The target is a DUF4158 domain-containing protein from the Bacillus cereus group.

Target sequence: MKHNLSTEDVSSVYTPTRSEMEWTSLKTKGTLQQLALLILLKTVQNLGFFTRISDIPPIIIKHIAQSAQLPIPIGVQPRYL

Starting nanobody, numbered sequentially rather than by an antibody scheme: QVQLVETGGGLVQAGGSLRLSCATSGFLSRVLLVGWYRQAPGKERELVASIFINGITDYADSVKGRFTISRDNAKNTISLEMNSLKPDDTAVYYCNISPIRISDDDNWGQGTQVTVSS

Predicted starting complex, target first:
């Protein structure tokens, strides 16, 4: 991940589109799963490879969750990562 | 264009088990998620289970605790273990993969029929 991320940089790079939010909602049943899928999608788009969600800065996770109106998973690591 | 082949369907009595398999021509290590869907006559196709590239799984409420999705990247296969089958599980089951890029043109195979007799 880039160092020195600003709020503007996060918003310009990681904000899900409406199409992306709709697509992920159709491919998932749970809201946590929808958020995880959005995070994977947006990060692979910008990094070019898949990374573990645990390696993603919380500011990016929070931004994606807020943009998609999904619950923010504060203080909980995914059990299966 | 990735090819998908579903196998393992059949006729089973209620309470029985089946294991579906999906063979794909693409590399699963480059696939964002794989899903199993089903369609009963006269109904819309519905998501049954999915597994993400990072191993996170997701299930429809109607199958939680009974179905298990898994993948074997070395064999390029996705499996759906179905236990405690009910007549309501009768449908054609399809697998579908979602590559890194979102696409309107999802590729569907012919599916595999699962029939659960009471």

Every structure and effect here is a computed prediction that no experiment has confirmed.

## Step 1: Phe52→Met

Basically, Phe52→Met in CDR2 pushes predicted binding upward. The binder's Phe52 lies against target Thr28, Gln33, Ala36, Leu37 and Leu40. Methionine keeps all but Thr28, and binder Ile102 picks up target Ser19. A flexible hydrophobic chain probably fits this helical surface better than a rigid ring. The variant becomes the current lead.

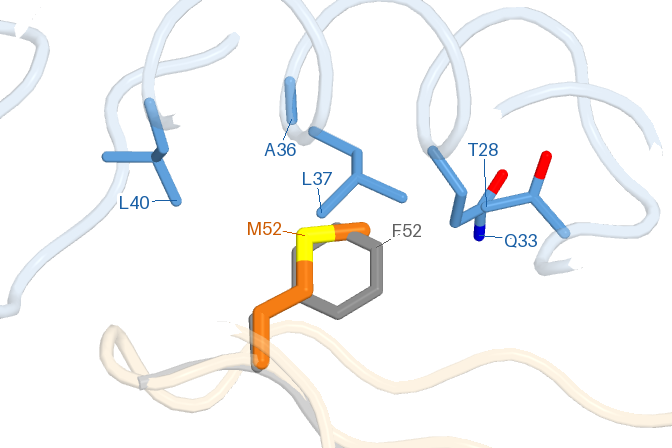
Phe52→Met, with the old side chain gray, the new one orange, and target Thr28, Gln33, Ala36, Leu37 and Leu40 blue. Here and below, any dashes link polar atoms that lie close in one sampled model; the description keeps to bonds found in a majority of the models.

## Step 2: Met52→Ser and Gly55→Met

Under Met52→Ser and Gly55→Met, both in CDR2, predicted binding is severely impaired. The binder can no longer be placed reliably. Serine seems too small and polar to cover target Ala36, Leu37 and Leu40. Binder Gly55 has no lasting contact but may help the loop turn, so either swap could be responsible.

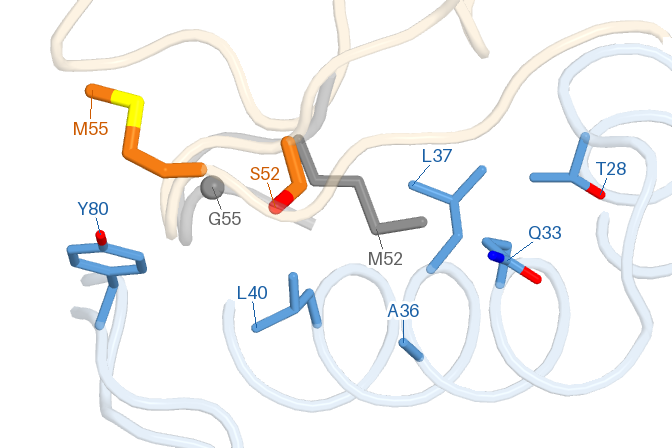
Met52→Ser and Gly55→Met on the earlier pose, near target Gln33, Ala36, Leu37 and Leu40.

## Step 3: Asn54→Met and Ile56→Gly

The CDR2 mutant with Asn54→Met and Ile56→Gly is predicted to be strongly affinity-reducing. Binder Asn54 only grazes the target, whereas methionine settles against target Leu40, Phe50 and Thr51. However, glycine gives up Ile56's light contact with target Gln33 and Ala36, and binder Thr57 loses its backbone hydrogen bond to Gln33. A loosened loop may cost more than the new packing returns.

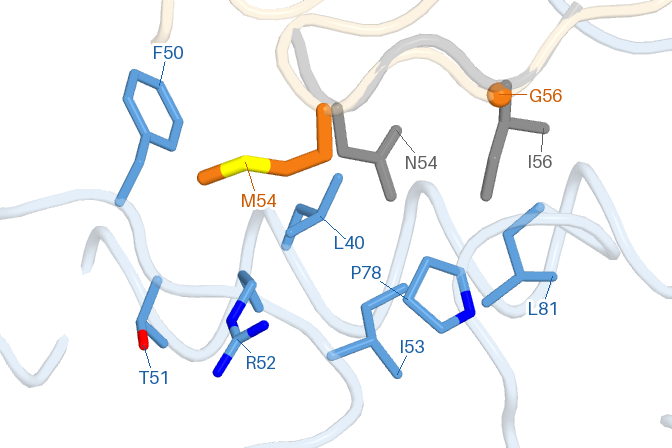
Asn54→Met and Ile56→Gly, with target Leu40, Phe50, Thr51 and Arg52.

## Step 4: Ser29→Gly and Asp58→Thr

Together, Ser29→Gly in CDR1 and Asp58→Thr in CDR2 push modelled binding downward. Binder position 29 brushes target Phe50 either way. Asp58 rests against target Thr28, Lys29 and Gln33 and hydrogen-bonds to the backbone of Lys29 and Gly30, a natural role for a carboxylate. Threonine retains only the packing with Thr28 and Lys29. The binder also loses Thr57's bond to target Gln33 and Leu47's contact with target Lys27. The missing hydrogen bonds are a likely cause, though neither swap is tested alone.

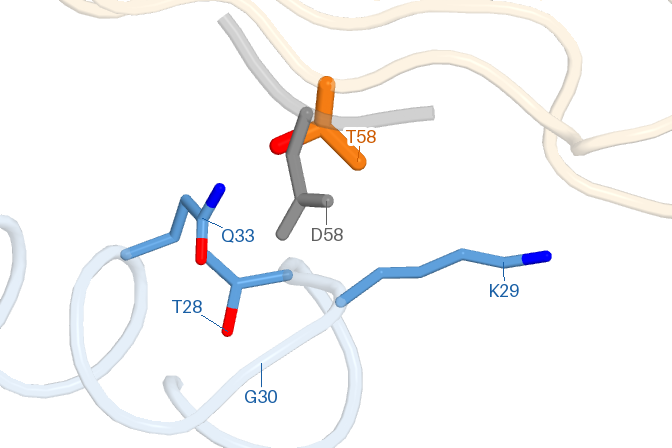
Asp58→Thr beside target Thr28, Lys29, Gly30 and Gln33.

## Step 5: Ile100→Ser and Asp105→Pro

With Ile100→Ser and Asp105→Pro in CDR3, computed binding is improved. The contacts do not explain why. Serine gives up Ile100's packing against target Val44 and Phe50, position 105 has no regular partner before or after, and binder Tyr37 and Leu47 both let go of target Lys27. Proline might steady the loop, but that is conjecture. Both swaps join the current lead.

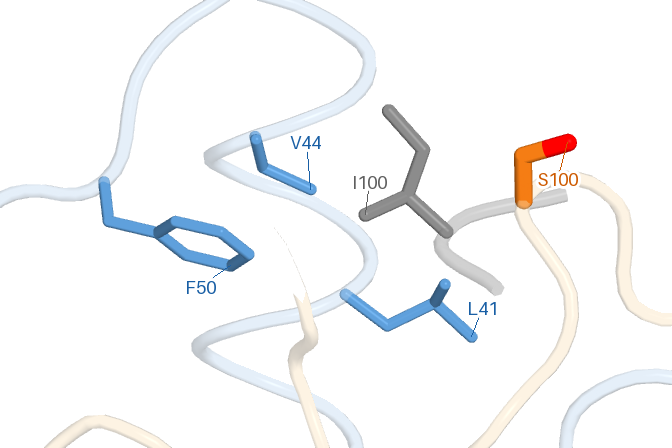
Ile100→Ser, with target Leu41, Val44 and Phe50.

## Step 6: Arg30→Leu and Thr57→Asn

Arg30→Leu in CDR1 with Thr57→Asn in CDR2 is classed as strongly affinity-reducing in the prediction. Binder position 30 still skims target Phe50, and position 57 keeps its backbone hydrogen bond to target Gln33. These unchanged contacts leave the drop unexplained.

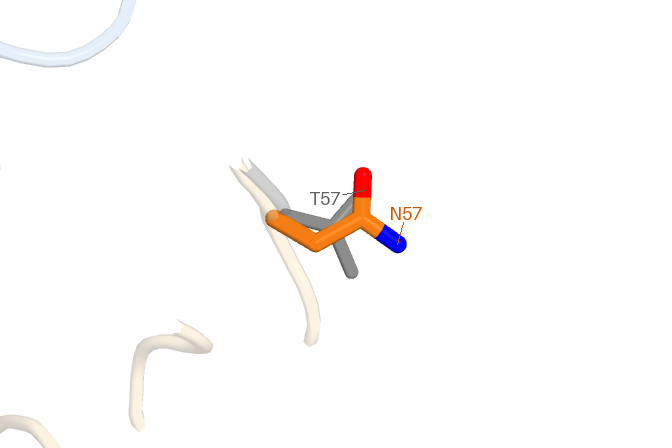
Thr57→Asn, with no target residue near enough to draw.

## Step 7: Ile56→Arg and Asp58→Ser

In CDR2, Ile56→Arg and Asp58→Ser push predicted binding sharply downward. No dependable arrangement of the complex emerges. Serine probably cannot reproduce aspartate's hold on the backbone of target Lys29 and Gly30, while arginine brings bulk and charge to a spot that lightly meets target Gln33 and Ala36.

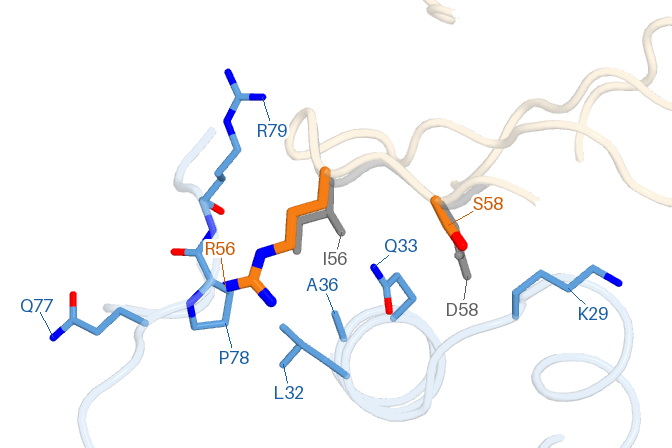
Ile56→Arg and Asp58→Ser on the earlier pose, near target Lys29, Leu32, Gln33 and Ala36.

## Step 8: Leu33→Phe and Ile56→Asp

Under Leu33→Phe in CDR1 and Ile56→Asp in CDR2, expected binding is greatly impaired. The binder's placement becomes uncertain, so only the old contacts offer clues. Its Leu33 fits against target Lys27 and Leu37, where a ring may be too bulky. A charge at position 56 could also disturb CDR2.

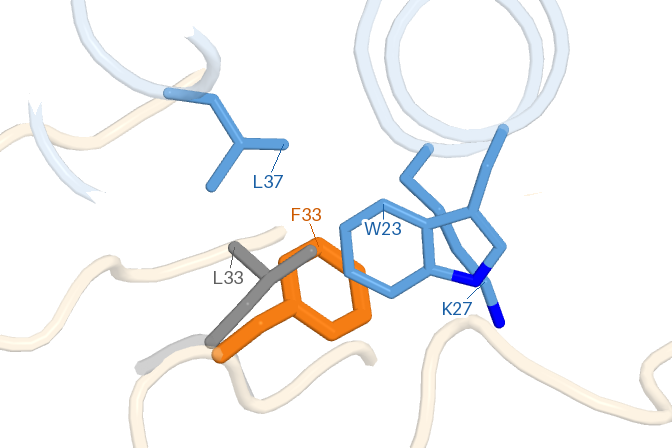
Leu33→Phe on the earlier pose, with target Trp23, Lys27 and Leu37.

## Step 9: Leu32→Met

The single CDR1 mutant Leu32→Met is computed to be strongly affinity-reducing. In the current lead, leucine nestles among target Leu37, Leu40, Leu41 and Phe50. Methionine keeps these partners and reaches target Trp23 too, so lost contacts are not the explanation. Leucine's branched shape may fill this hydrophobic patch more snugly, with less flexibility to surrender.

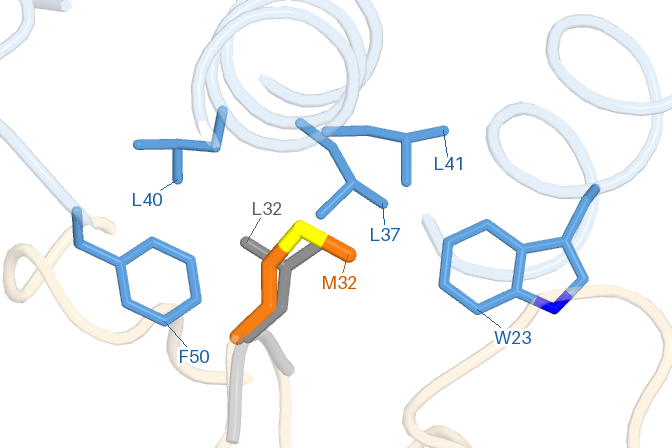
Leu32→Met among target Trp23, Leu37, Leu40, Leu41 and Phe50.

## Step 10: Ile53→Val and Asn54→Phe

Basically, Ile53→Val and Asn54→Phe in CDR2 push modelled binding upward. Valine keeps isoleucine's contact with target Phe50. Asparagine meets only target Leu40, while phenylalanine spreads across Leu40, Phe50, Thr51 and Arg52. Burying this partly hydrophobic surface under a ring plausibly drives the gain, although valine may contribute. Both swaps enter the current lead.

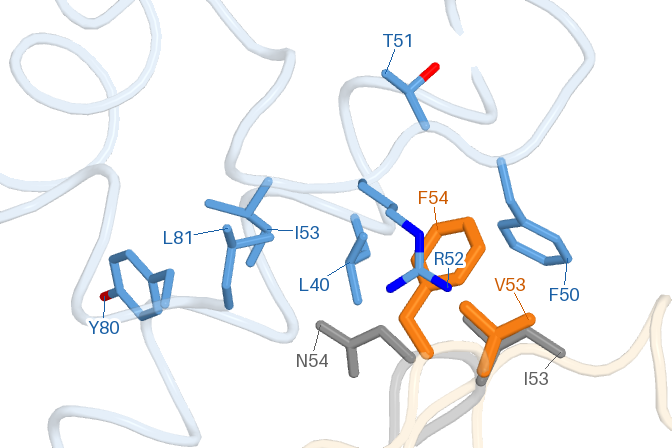
Ile53→Val and Asn54→Phe, with target Leu40, Phe50, Thr51 and Arg52.

## Step 11: Val34→Ala

Under Val34→Ala in CDR1, predicted binding is roughly preserved. Neither side chain engages the target consistently, which may be why trimming is tolerated. The current lead keeps Val34.

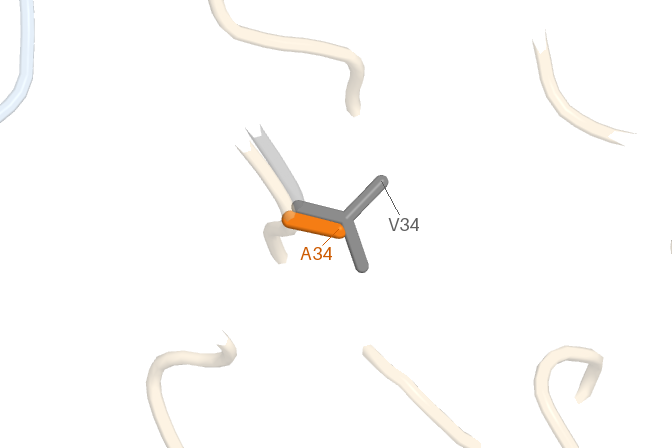
Val34→Ala, with no target residue close enough to show.

## Step 12: Arg30→Val and Val31→Phe

The CDR1 pair Arg30→Val and Val31→Phe is predicted to be heavily affinity-reducing. Both original residues only brush target Phe50, yet the variant finds no convincing position on the target. The swaps may distort the loop that presents binder Leu32.

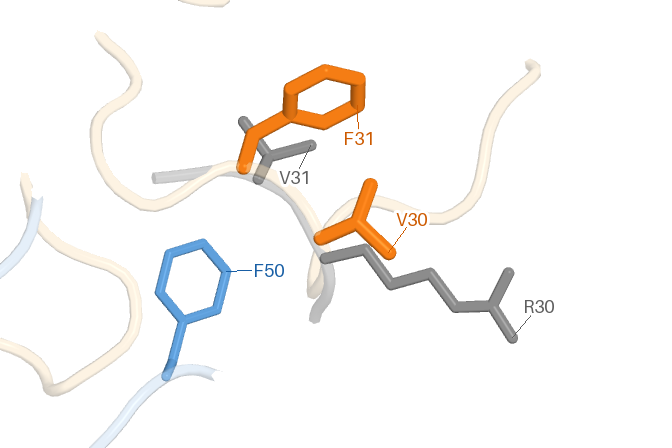
Arg30→Val and Val31→Phe on the earlier pose, beside target Phe50.

## Step 13: Tyr59→Trp and Ile102→Trp

Tyr59→Trp in CDR2 and Ile102→Trp in CDR3 push computed binding far downward. Binder Ile102 sits against target Ser19, Glu20, Trp23 and Leu41, while Tyr59 grazes target Lys29. Neither tryptophan holds a stable contact, and the binder shifts on the target. The space around position 102 is probably too tight for so large a ring system.

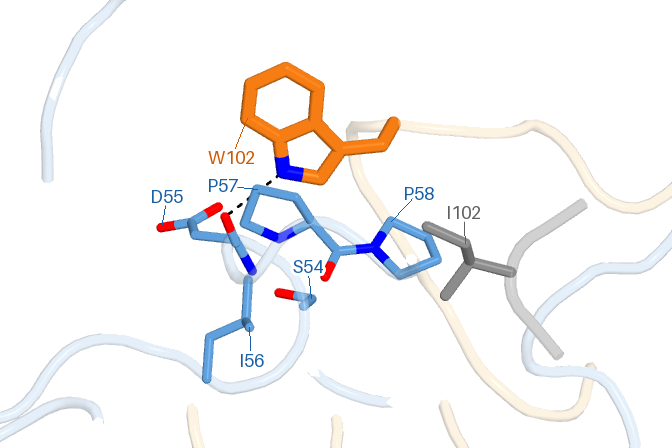
Ile102→Trp, with the old binder laid onto the new pose, near target Ser54, Asp55, Ile56, Pro57 and Pro58.

## Step 14: Phe54→Asn and Asp58→Asn

With Phe54→Asn and Asp58→Asn in CDR2, modelled binding is severely impaired. Binder position 54 retreats to target Leu40 alone. Asn58 packs as aspartate does but lacks the hydrogen bonds to target Lys29 and Gly30, suggesting that similar shape is not enough. Bonds from binder Thr57 to target Gln33 and binder Ser98 to target Lys27 also vanish, although binder Leu32 gains target Trp23. The cost cannot be divided between the swaps.

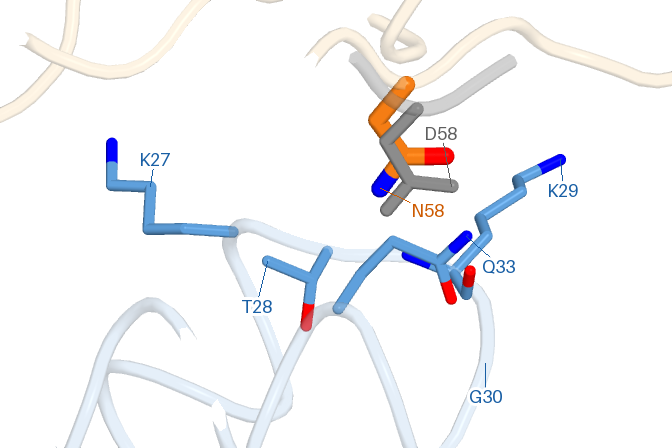
Asp58→Asn, with target Lys27, Thr28, Lys29, Gly30 and Gln33.

## Step 15: Ser29→Ile and Ile102→Ser

The mutant carrying Ser29→Ile in CDR1 and Ile102→Ser in CDR3 is expected to be strongly affinity-reducing. It yields no trustworthy complex. Serine at 102 would likely leave target Trp23 and Leu41 less covered, though added bulk at 29, near target Phe50, may also matter.

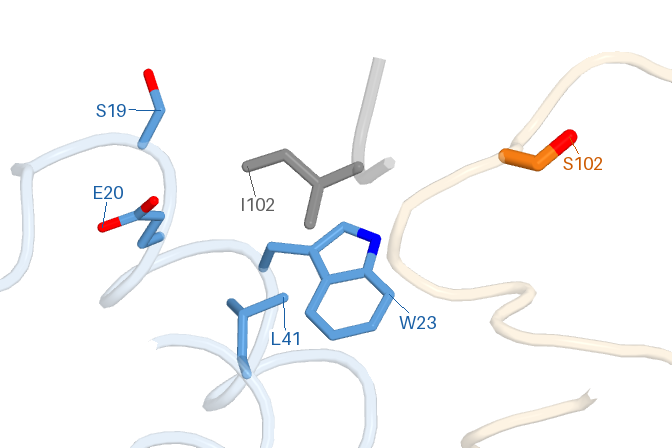
Ile102→Ser on the earlier pose, with target Ser19, Glu20, Trp23 and Leu41.

## Step 16: Leu32→Lys and Phe54→Asp

Leu32→Lys in CDR1 and Phe54→Asp in CDR2 push predicted binding steeply downward. The binder has no well-defined placement. Both original side chains cover target Leu40 and Phe50, and burying charges against that nonpolar surface would presumably strip away their water with little compensation.

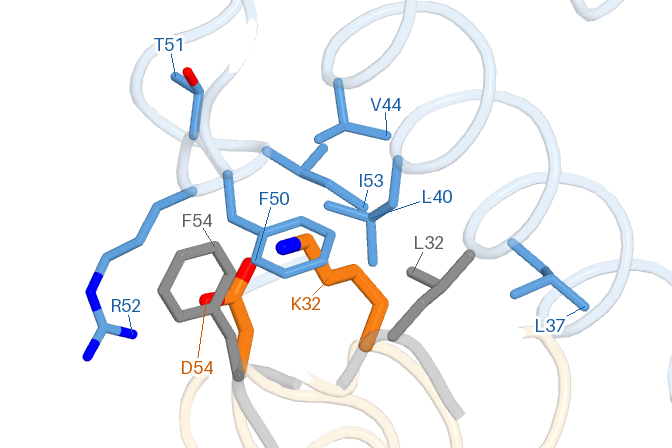
Leu32→Lys and Phe54→Asp on the earlier pose, near target Leu37, Leu40, Phe50 and Arg52.

## Step 17: Ser50→Gly

Under Ser50→Gly in CDR2, computed binding is greatly impaired. Binder Ser50 makes only glancing contact with target Lys27, too little to explain why the variant cannot be positioned with confidence. Glycine may loosen the strand supporting CDR2. The current lead stands.

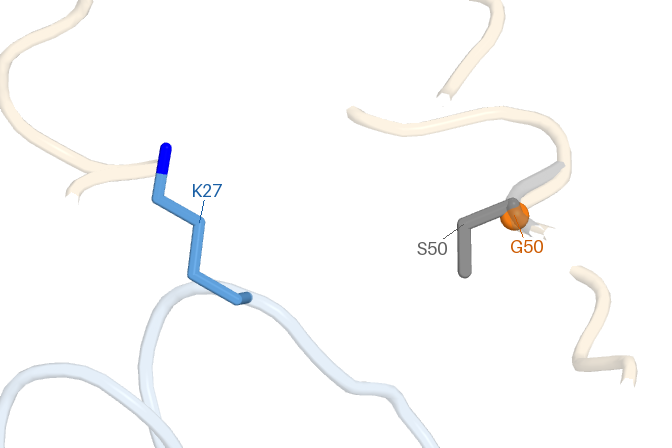
Ser50→Gly on the earlier pose, beside target Lys27.

## The resulting design

The best design carries Phe52→Met, Ile53→Val, Asn54→Phe, Ile100→Ser and Asp105→Pro. Its predicted binding is far better than the starting nanobody's, and its interface is modelled with confidence.

Final sequence: QVQLVETGGGLVQAGGSLRLSCATSGFLSRVLLVGWYRQAPGKERELVASIMVFGITDYADSVKGRFTISRDNAKNTISLEMNSLKPDDTAVYYCNISPSRISDPDNWGQGTQVTVSS

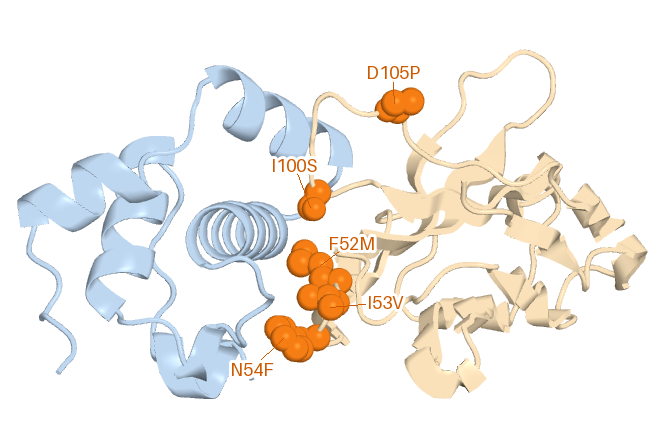
The whole final complex, with the target pale blue, the binder pale orange, and side chains that differ from the start as orange spheres.

## What this target wants from a binder

The predictions favor closely fitted hydrophobic cover over target Leu37, Leu40, Leu41 and Phe50. Single swaps give the clearest evidence: leucine over methionine at binder position 32, and methionine over phenylalanine at 52. Binder Leu33, Val53 and an aromatic Phe54 extend that cover. A medium-sized aliphatic residue appears to suit position 102, beside target Trp23, although these further preferences rest on paired swaps.

Around this core, the favored design has polar anchors. Binder Asp58 bonds to the backbone of target Lys29 and Gly30, and binder Thr57 makes a backbone hydrogen bond to target Gln33. Target Lys27 forms a hydrogen bond with binder Ser98 and a salt bridge with binder Asp106.

On the binder, the predictions argue against charges at 32 and 54, large rings at 33 and 102, serine at 52 and 102, and replacing Asp58, all judged from paired swaps. They also favor keeping Ser50, and probably Arg30 and Ile56, despite their faint contacts. Fit and loop shape seem to matter more than simply touching more of the target.